Variants of a minibinder against a bacterial Imm33 domain protein

The target is a bacterial immunity protein Imm33 domain-containing protein.

Target sequence: MNNFGFVFATKMLVEGRRKVRFMYREQPDDHNDSGWRFFCGDEDQEYADNPDNIAIFDINTILEIDDSILPLLNSPFGTAFEREDENAPFEVSKDFAFDEEDD

Starting binder sequence: QLKIDEAAVIAEARKEVADYPPEAYALLPAAVDDIREELRRRGIRSVSEESFLELVVARFKAMAARARARIAGMGQRAKGYLRRRNGLQ

Backbone model:
Amino acid sequence: MNNFGFVFATKMLVEGRRKVRFMYREQPDDHNDSGWRFFCGDEDQEYADNPDNIAIFDINTILEIDDSILPLLNSPFGTAFEREDENAPFEVSKDFAFDEEDD
Amino acid sequence: QLKIDEAAVIAEARKEVADYPPEAYALLPAAVDDIREELRRRGIRSVSEESFLELVVARFKAMAARARARIAGMGQRAKGYLRRRNGLQ
């Protein structure tokens, strides 16, 4: 995919070549940012809270690891998806909270 | 259309931002695109490579700061999911 914009993903996902289990799209503050953020589901909170464990990637890097996310990539800002394991279908995540307190 | 060797500008910009993490260098092509489009929108048809480089480096730094802030928030965004995933409250 060209001109999609960059994405963020955990290094555990990319370096470990692990499938996506949680993904969300937030409104970016840079038009070059797609808004997509990806987790493999094996991260704990401490890992995910350390910015050194997350990096900027081209979407094709993620798609080479897990192409099952492709139908979801055009989802609007403010959506999130999760699945139980890499063999399950994605479902809309109810626990995703955009900063309602920062309105 | 600007007459700028963008590959040369990116190579020089990498020297100017050598203290940034290597993963941030992926932002340089986007910074070049942004400056090229900005100059086009403003009707600027000619700029020195040195001035273009300065604009690109400044844009890269702004993009890197925004990306860093967004990355730092990812753990909190995923808090509900990660807590359920790890069997915690």

All structures and binding outcomes here are predictions from modeled complexes, not measurements.

Round 1. Replacing Y with L at binder position 81 of the starting design, our current lead, is predicted to be unfavorable to binding. In helix 3, Y81 rests against target F22, G41 and E82. Leucine keeps F22 and reaches F96 but gives up the other two, and binder A78, L82 and R85 also lose contacts. The larger ring probably helps seat this whole stretch of helix, and tyrosine stays.

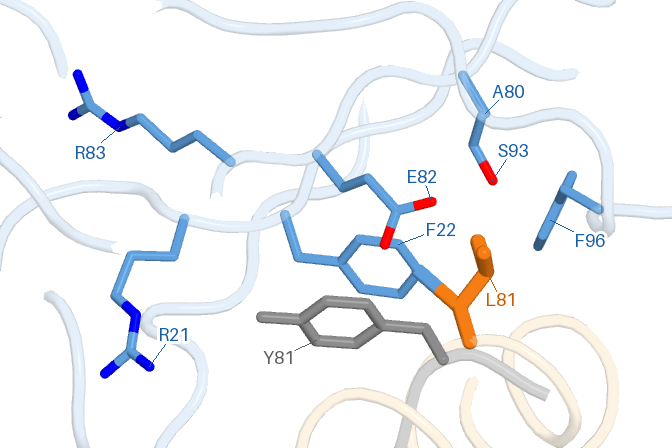
Y to L at position 81, with the old side chain gray, the new one orange, and target residues including F22, E82 and F96 blue. Here and below, any dashes link polar atoms that lie close in one sampled model; some don't hold up in repeat predictions, and the text doesn't count them.

Round 2. With N to D at position 86, the complex is expected to form about as readily as with the current lead. Asparagine only grazes target E43, D44 and Q45, and aspartate grazes just D44. A replacement that merely ties is not carried forward.

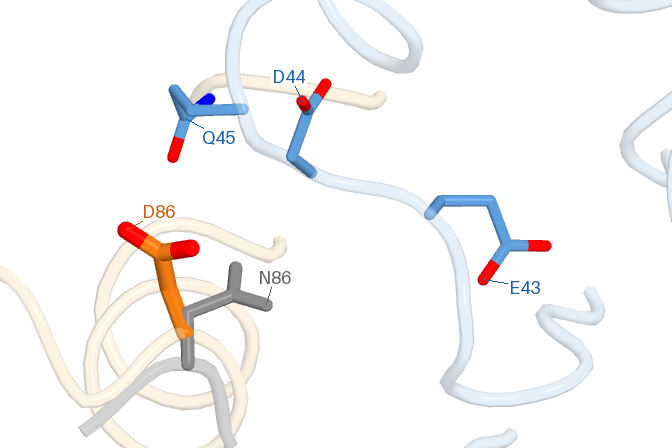
N to D at position 86, beside target E43, D44 and Q45.

Round 3. For R to Y at position 84, predicted affinity sinks below that of the current lead. Arginine forms salt bridges with target E82 and D95, whereas neutral tyrosine finds no stable partner. This acidic pair appears to reward a positive charge, so R84 remains.

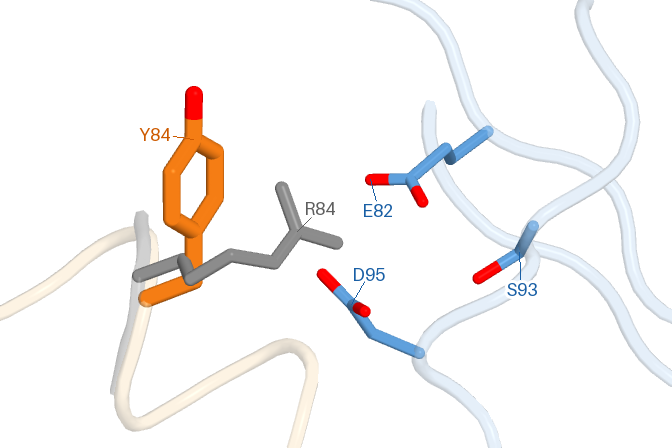
R to Y at position 84, with target E82, S93 and D95.

Round 4. The binder bearing R to K at position 66 is predicted to perform like the current lead. Both residues form a salt bridge with target D30, and lysine hydrogen-bonds to the backbone of D29, a residue that arginine lies against. The preserved charge pairing may explain the tie.

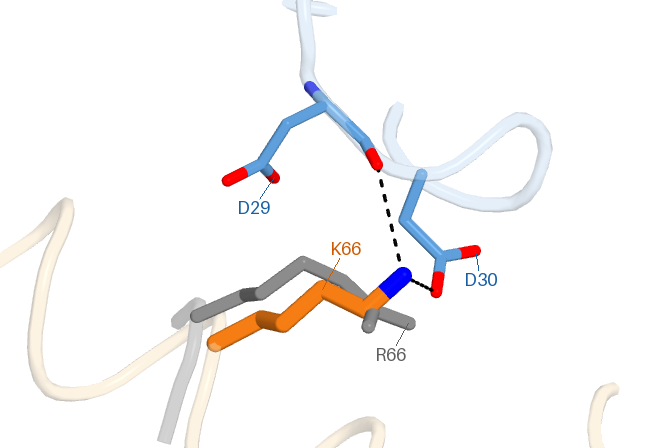
R to K at position 66, near target D29 and D30.

Round 5. Under E to D at position 23, computed affinity goes up. In helix 2, glutamate touches target A55 and forms a salt bridge with K11. The shorter aspartate gives up that bridge, nestles against A55 and I56, and hydrogen-bonds to the I56 backbone. A close backbone bond may be worth more here than a bridge between two flexible side chains. D23 is carried forward.

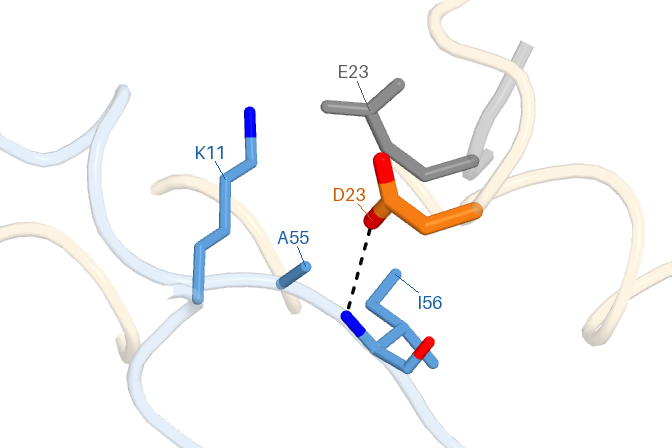
E to D at position 23, with target K11, A55 and I56.

Round 6. In the model, A to L at position 26 makes the binder stickier toward the target. Alanine makes no lasting contact from this site in helix 2, while leucine reaches target I56, F57 and D58. The longer nonpolar side chain probably buries surface that a methyl group leaves open. L26 joins D23 in the current lead.

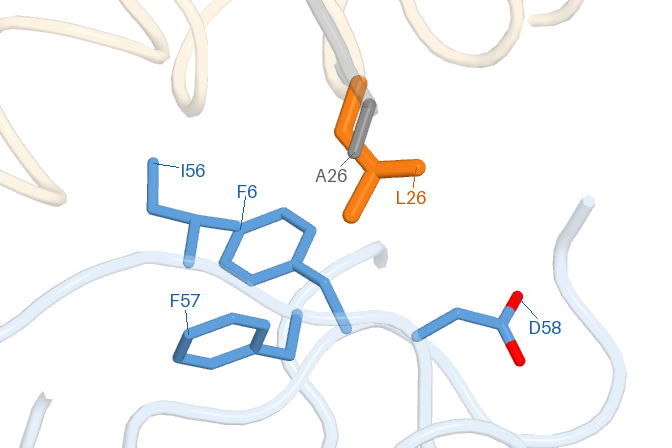
A to L at position 26, with target F6, I56, F57 and D58.

Round 7. Placed in the current lead, R to S at position 77 seems inconsequential for predicted binding. Arginine lies against target Y24 and F96, and the small serine retains only Y24. Reaching F96 from here apparently adds little.

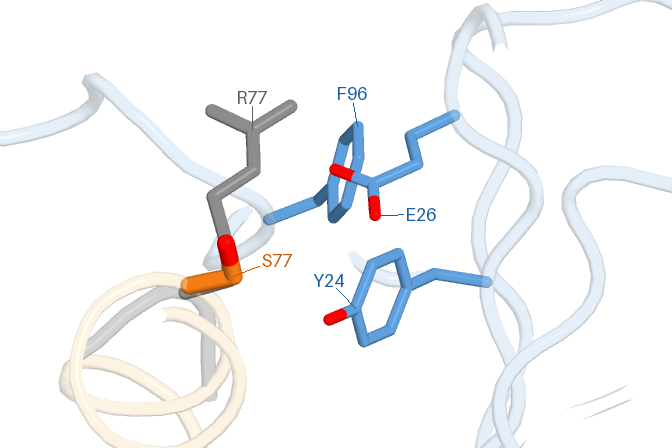
R to S at position 77, near target Y24, E26 and F96.

Round 8. After R to E at position 68, the modeled complex forms about as readily as before. Arginine touches target P51 and forms a salt bridge with D52, while glutamate holds neither. That even a charge reversal is tolerated suggests this bridge contributes little.

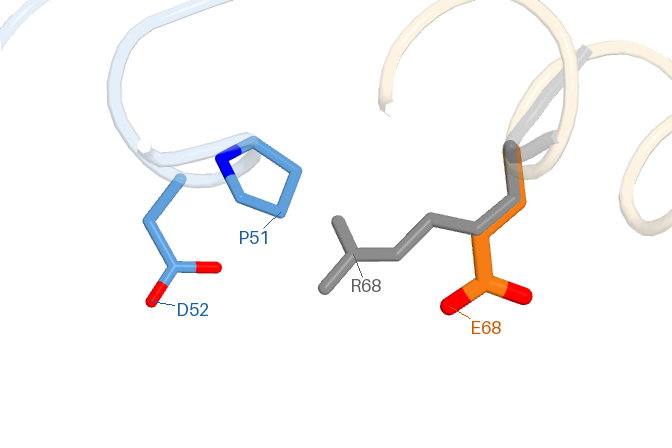
R to E at position 68, beside target P51 and D52.

Round 9. With K to Y at position 79, expected affinity stays level with the current lead. Lysine only brushes target Q45, and tyrosine settles more fully against it. The added contact brings no evident gain, so lysine stays.

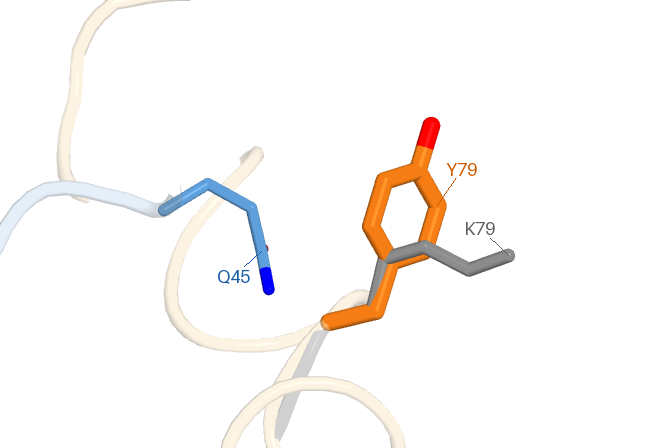
K to Y at position 79, next to target Q45.

Round 10. The binder carrying R to K at position 70 matches the current lead in the predictions. Arginine forms salt bridges with target E26 and D29 but also sits near the positive R37. Lysine loses both the bridges and that close approach, while keeping contact with target F8 and P28 and a hydrogen bond to the Q27 backbone. Lost attraction and relieved repulsion may offset each other.

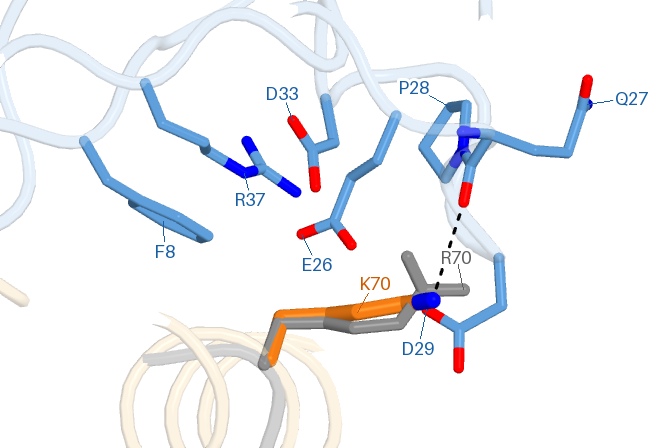
R to K at position 70, with target residues including F8, E26, Q27, D29 and R37.

Round 11. Under L to E at position 26, predicted affinity goes down. Leucine covers target I56, F57 and D58, whereas glutamate fits against I56 alone and brings its negative charge close to D58. Poorer packing and repulsion probably both contribute, and L26 is retained.

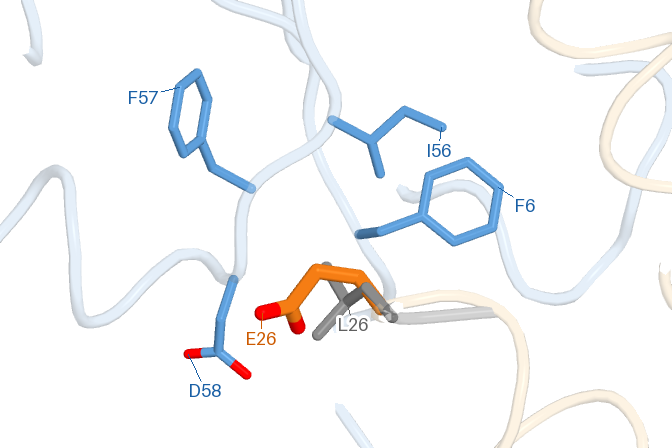
L to E at position 26, with target F6, I56, F57 and D58.

Round 12. As modeled, R to F at position 68 leaves the binder no more or less sticky. Phenylalanine abandons arginine's contacts with target P51 and D52 and only skims I56. The ring seems to find no useful nonpolar surface from here.

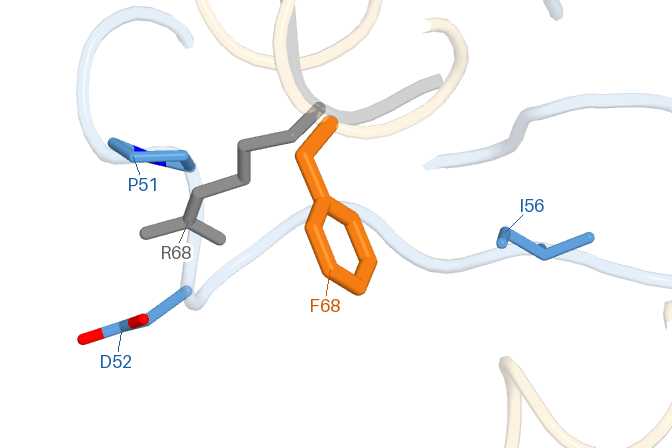
R to F at position 68, near target P51, D52 and I56.

Round 13. In the current lead, R to K at position 68 is predicted to make little difference to binding. Lysine keeps the positive charge, yet holds neither target P51 nor D52. Again, arginine's contacts look dispensable.

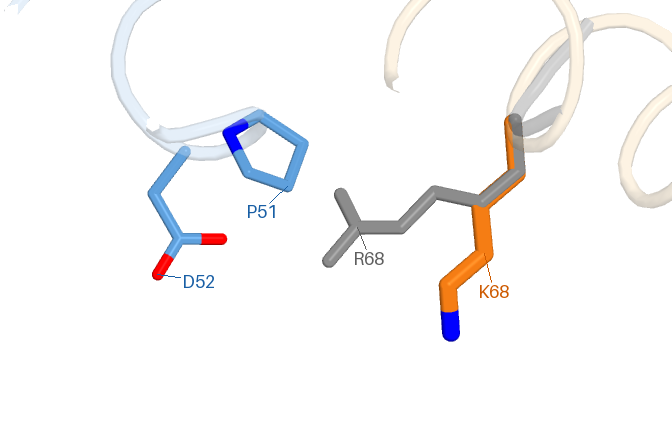
R to K at position 68, beside target P51 and D52.

Round 14. With G to M at position 75, the complex is expected to form less readily. Glycine makes a backbone hydrogen bond to target Q45. Methionine touches A48 and D49 instead, and the bond from binder R85 to the target G41 backbone also disappears. Its bulk probably keeps helix 3 from seating closely, so glycine stays.

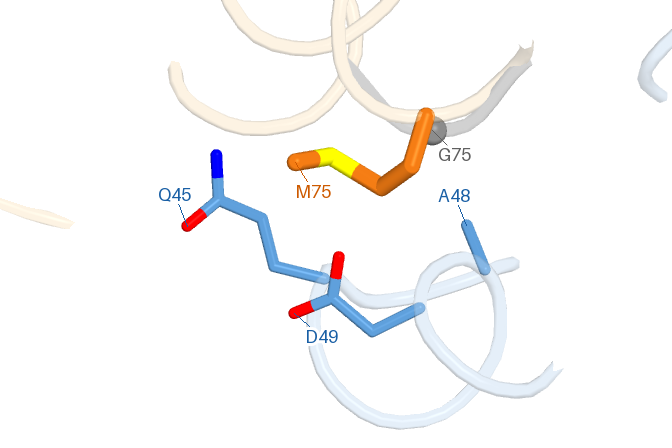
G to M at position 75, with target Q45, A48 and D49.

Round 15. For R to V at position 70, computed affinity remains about level with the current lead. Valine drops arginine's salt bridges and hydrogen bond but fits against target F8 and R37 without charge repulsion, while binder A67 gains contact with target I56. Arginine, lysine and valine all touch F8, which may matter more than charge.

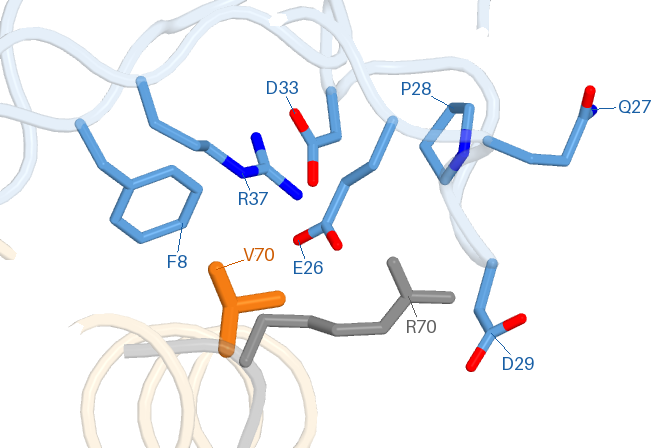
R to V at position 70, with target residues including F8, E26, D29 and R37.

Round 16. The binder bearing I to R at position 71 is predicted to underperform the current lead. Arginine keeps isoleucine's contacts with target F8, P51 and I54 and adds a hydrogen bond to the I54 backbone, while binder Y81 gains contact with target R21. The contacts alone do not explain the decline, though burying a charge among nonpolar residues may be costly. I71 remains.

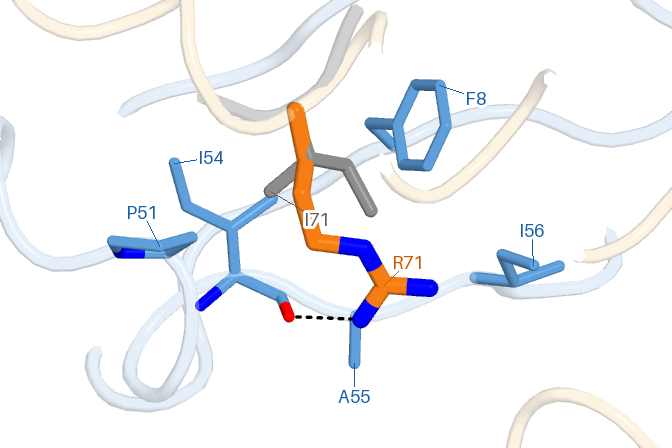
I to R at position 71, with target residues including F8, P51 and I54.

Round 17. Under R to D at position 68, modeled affinity holds steady. Aspartate loses the contacts with target P51 and D52 and forms no stable new ones. Acidic, basic and aromatic replacements have now all tied with arginine.

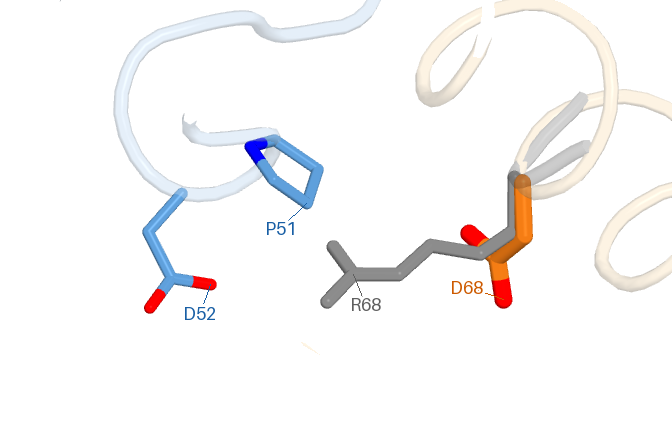
R to D at position 68, beside target P51 and D52.

Round 18. By prediction, R to V at position 77 leaves the binder about as sticky as before. Valine preserves the contacts with target Y24 and F96, and binder Y81 picks up target R21. Together with the serine result, this suggests that position 77 needs neither length nor charge.

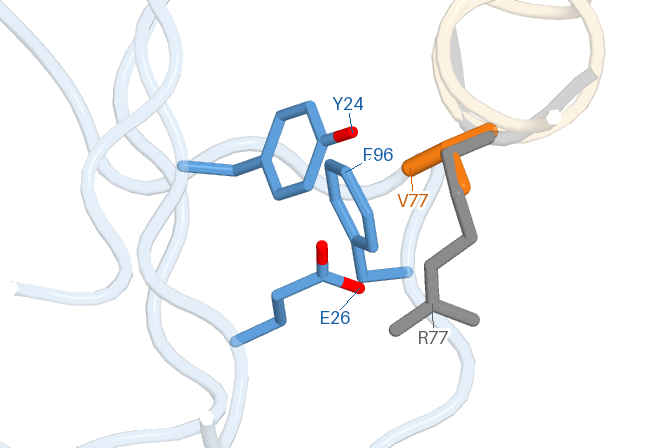
R to V at position 77, near target Y24, E26 and F96.

Round 19. Introducing Q to N at position 76 appears inconsequential for computed binding. Both amides make only glancing contact with target Q45 and D49, so shortening the side chain probably disturbs little.

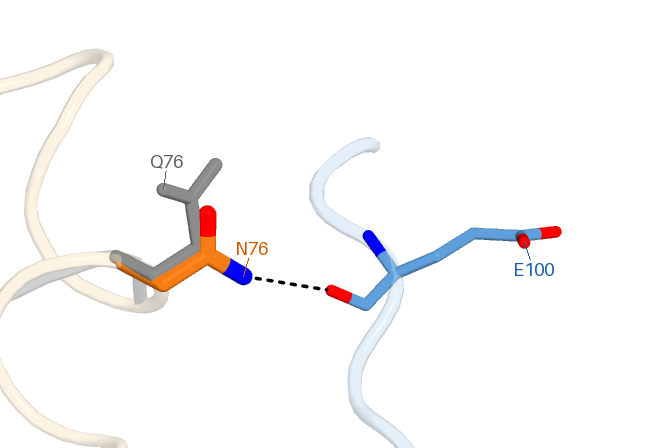
Q to N at position 76, shown with target E100.

The best design of the series carries E to D at position 23 and A to L at position 26, and its predicted binding is far better than that of the start.

Final binder sequence: QLKIDEAAVIAEARKEVADYPPDAYLLLPAAVDDIREELRRRGIRSVSEESFLELVVARFKAMAARARARIAGMGQRAKGYLRRRNGLQ

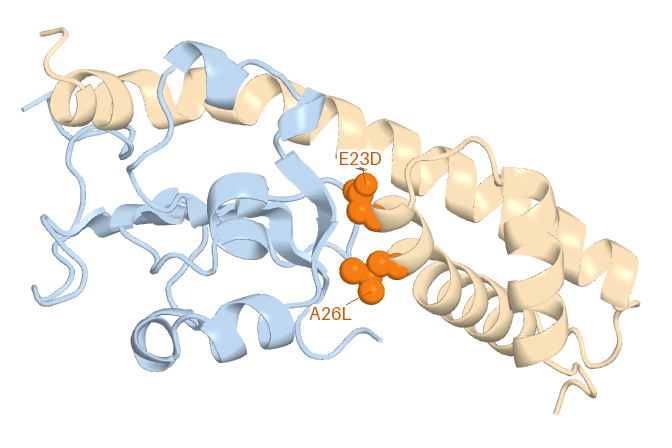
The whole final complex, with the target pale blue, the binder pale orange, and side chains that differ from the start as orange spheres.

What does this target want from a binder? In helix 2, the predictions favor a short aspartate at position 23, bonded to the backbone of target I56, and a nonpolar leucine at 26, covering target I56, F57 and D58. They favor these over glutamate at either site.

In helix 3, they favor nonpolar isoleucine at 71 against target F8, P51 and I54, tiny glycine at 75 beside target Q45, aromatic tyrosine at 81 against target F22, and positive arginine at 84 facing target E82 and D95. The replacements tried argue against a positive charge at 71, bulk at 75, a smaller aliphatic residue at 81 and loss of the charge at 84.

Binder positions 66, 68, 70, 76, 77, 79 and 86 tolerate the replacements tested without predicted gain, even where salt bridges are lost at 68 and 70. Other binder residues, including L27, M74, A78 and R85, also line the modeled interface, but they are never varied, so their preferences remain open.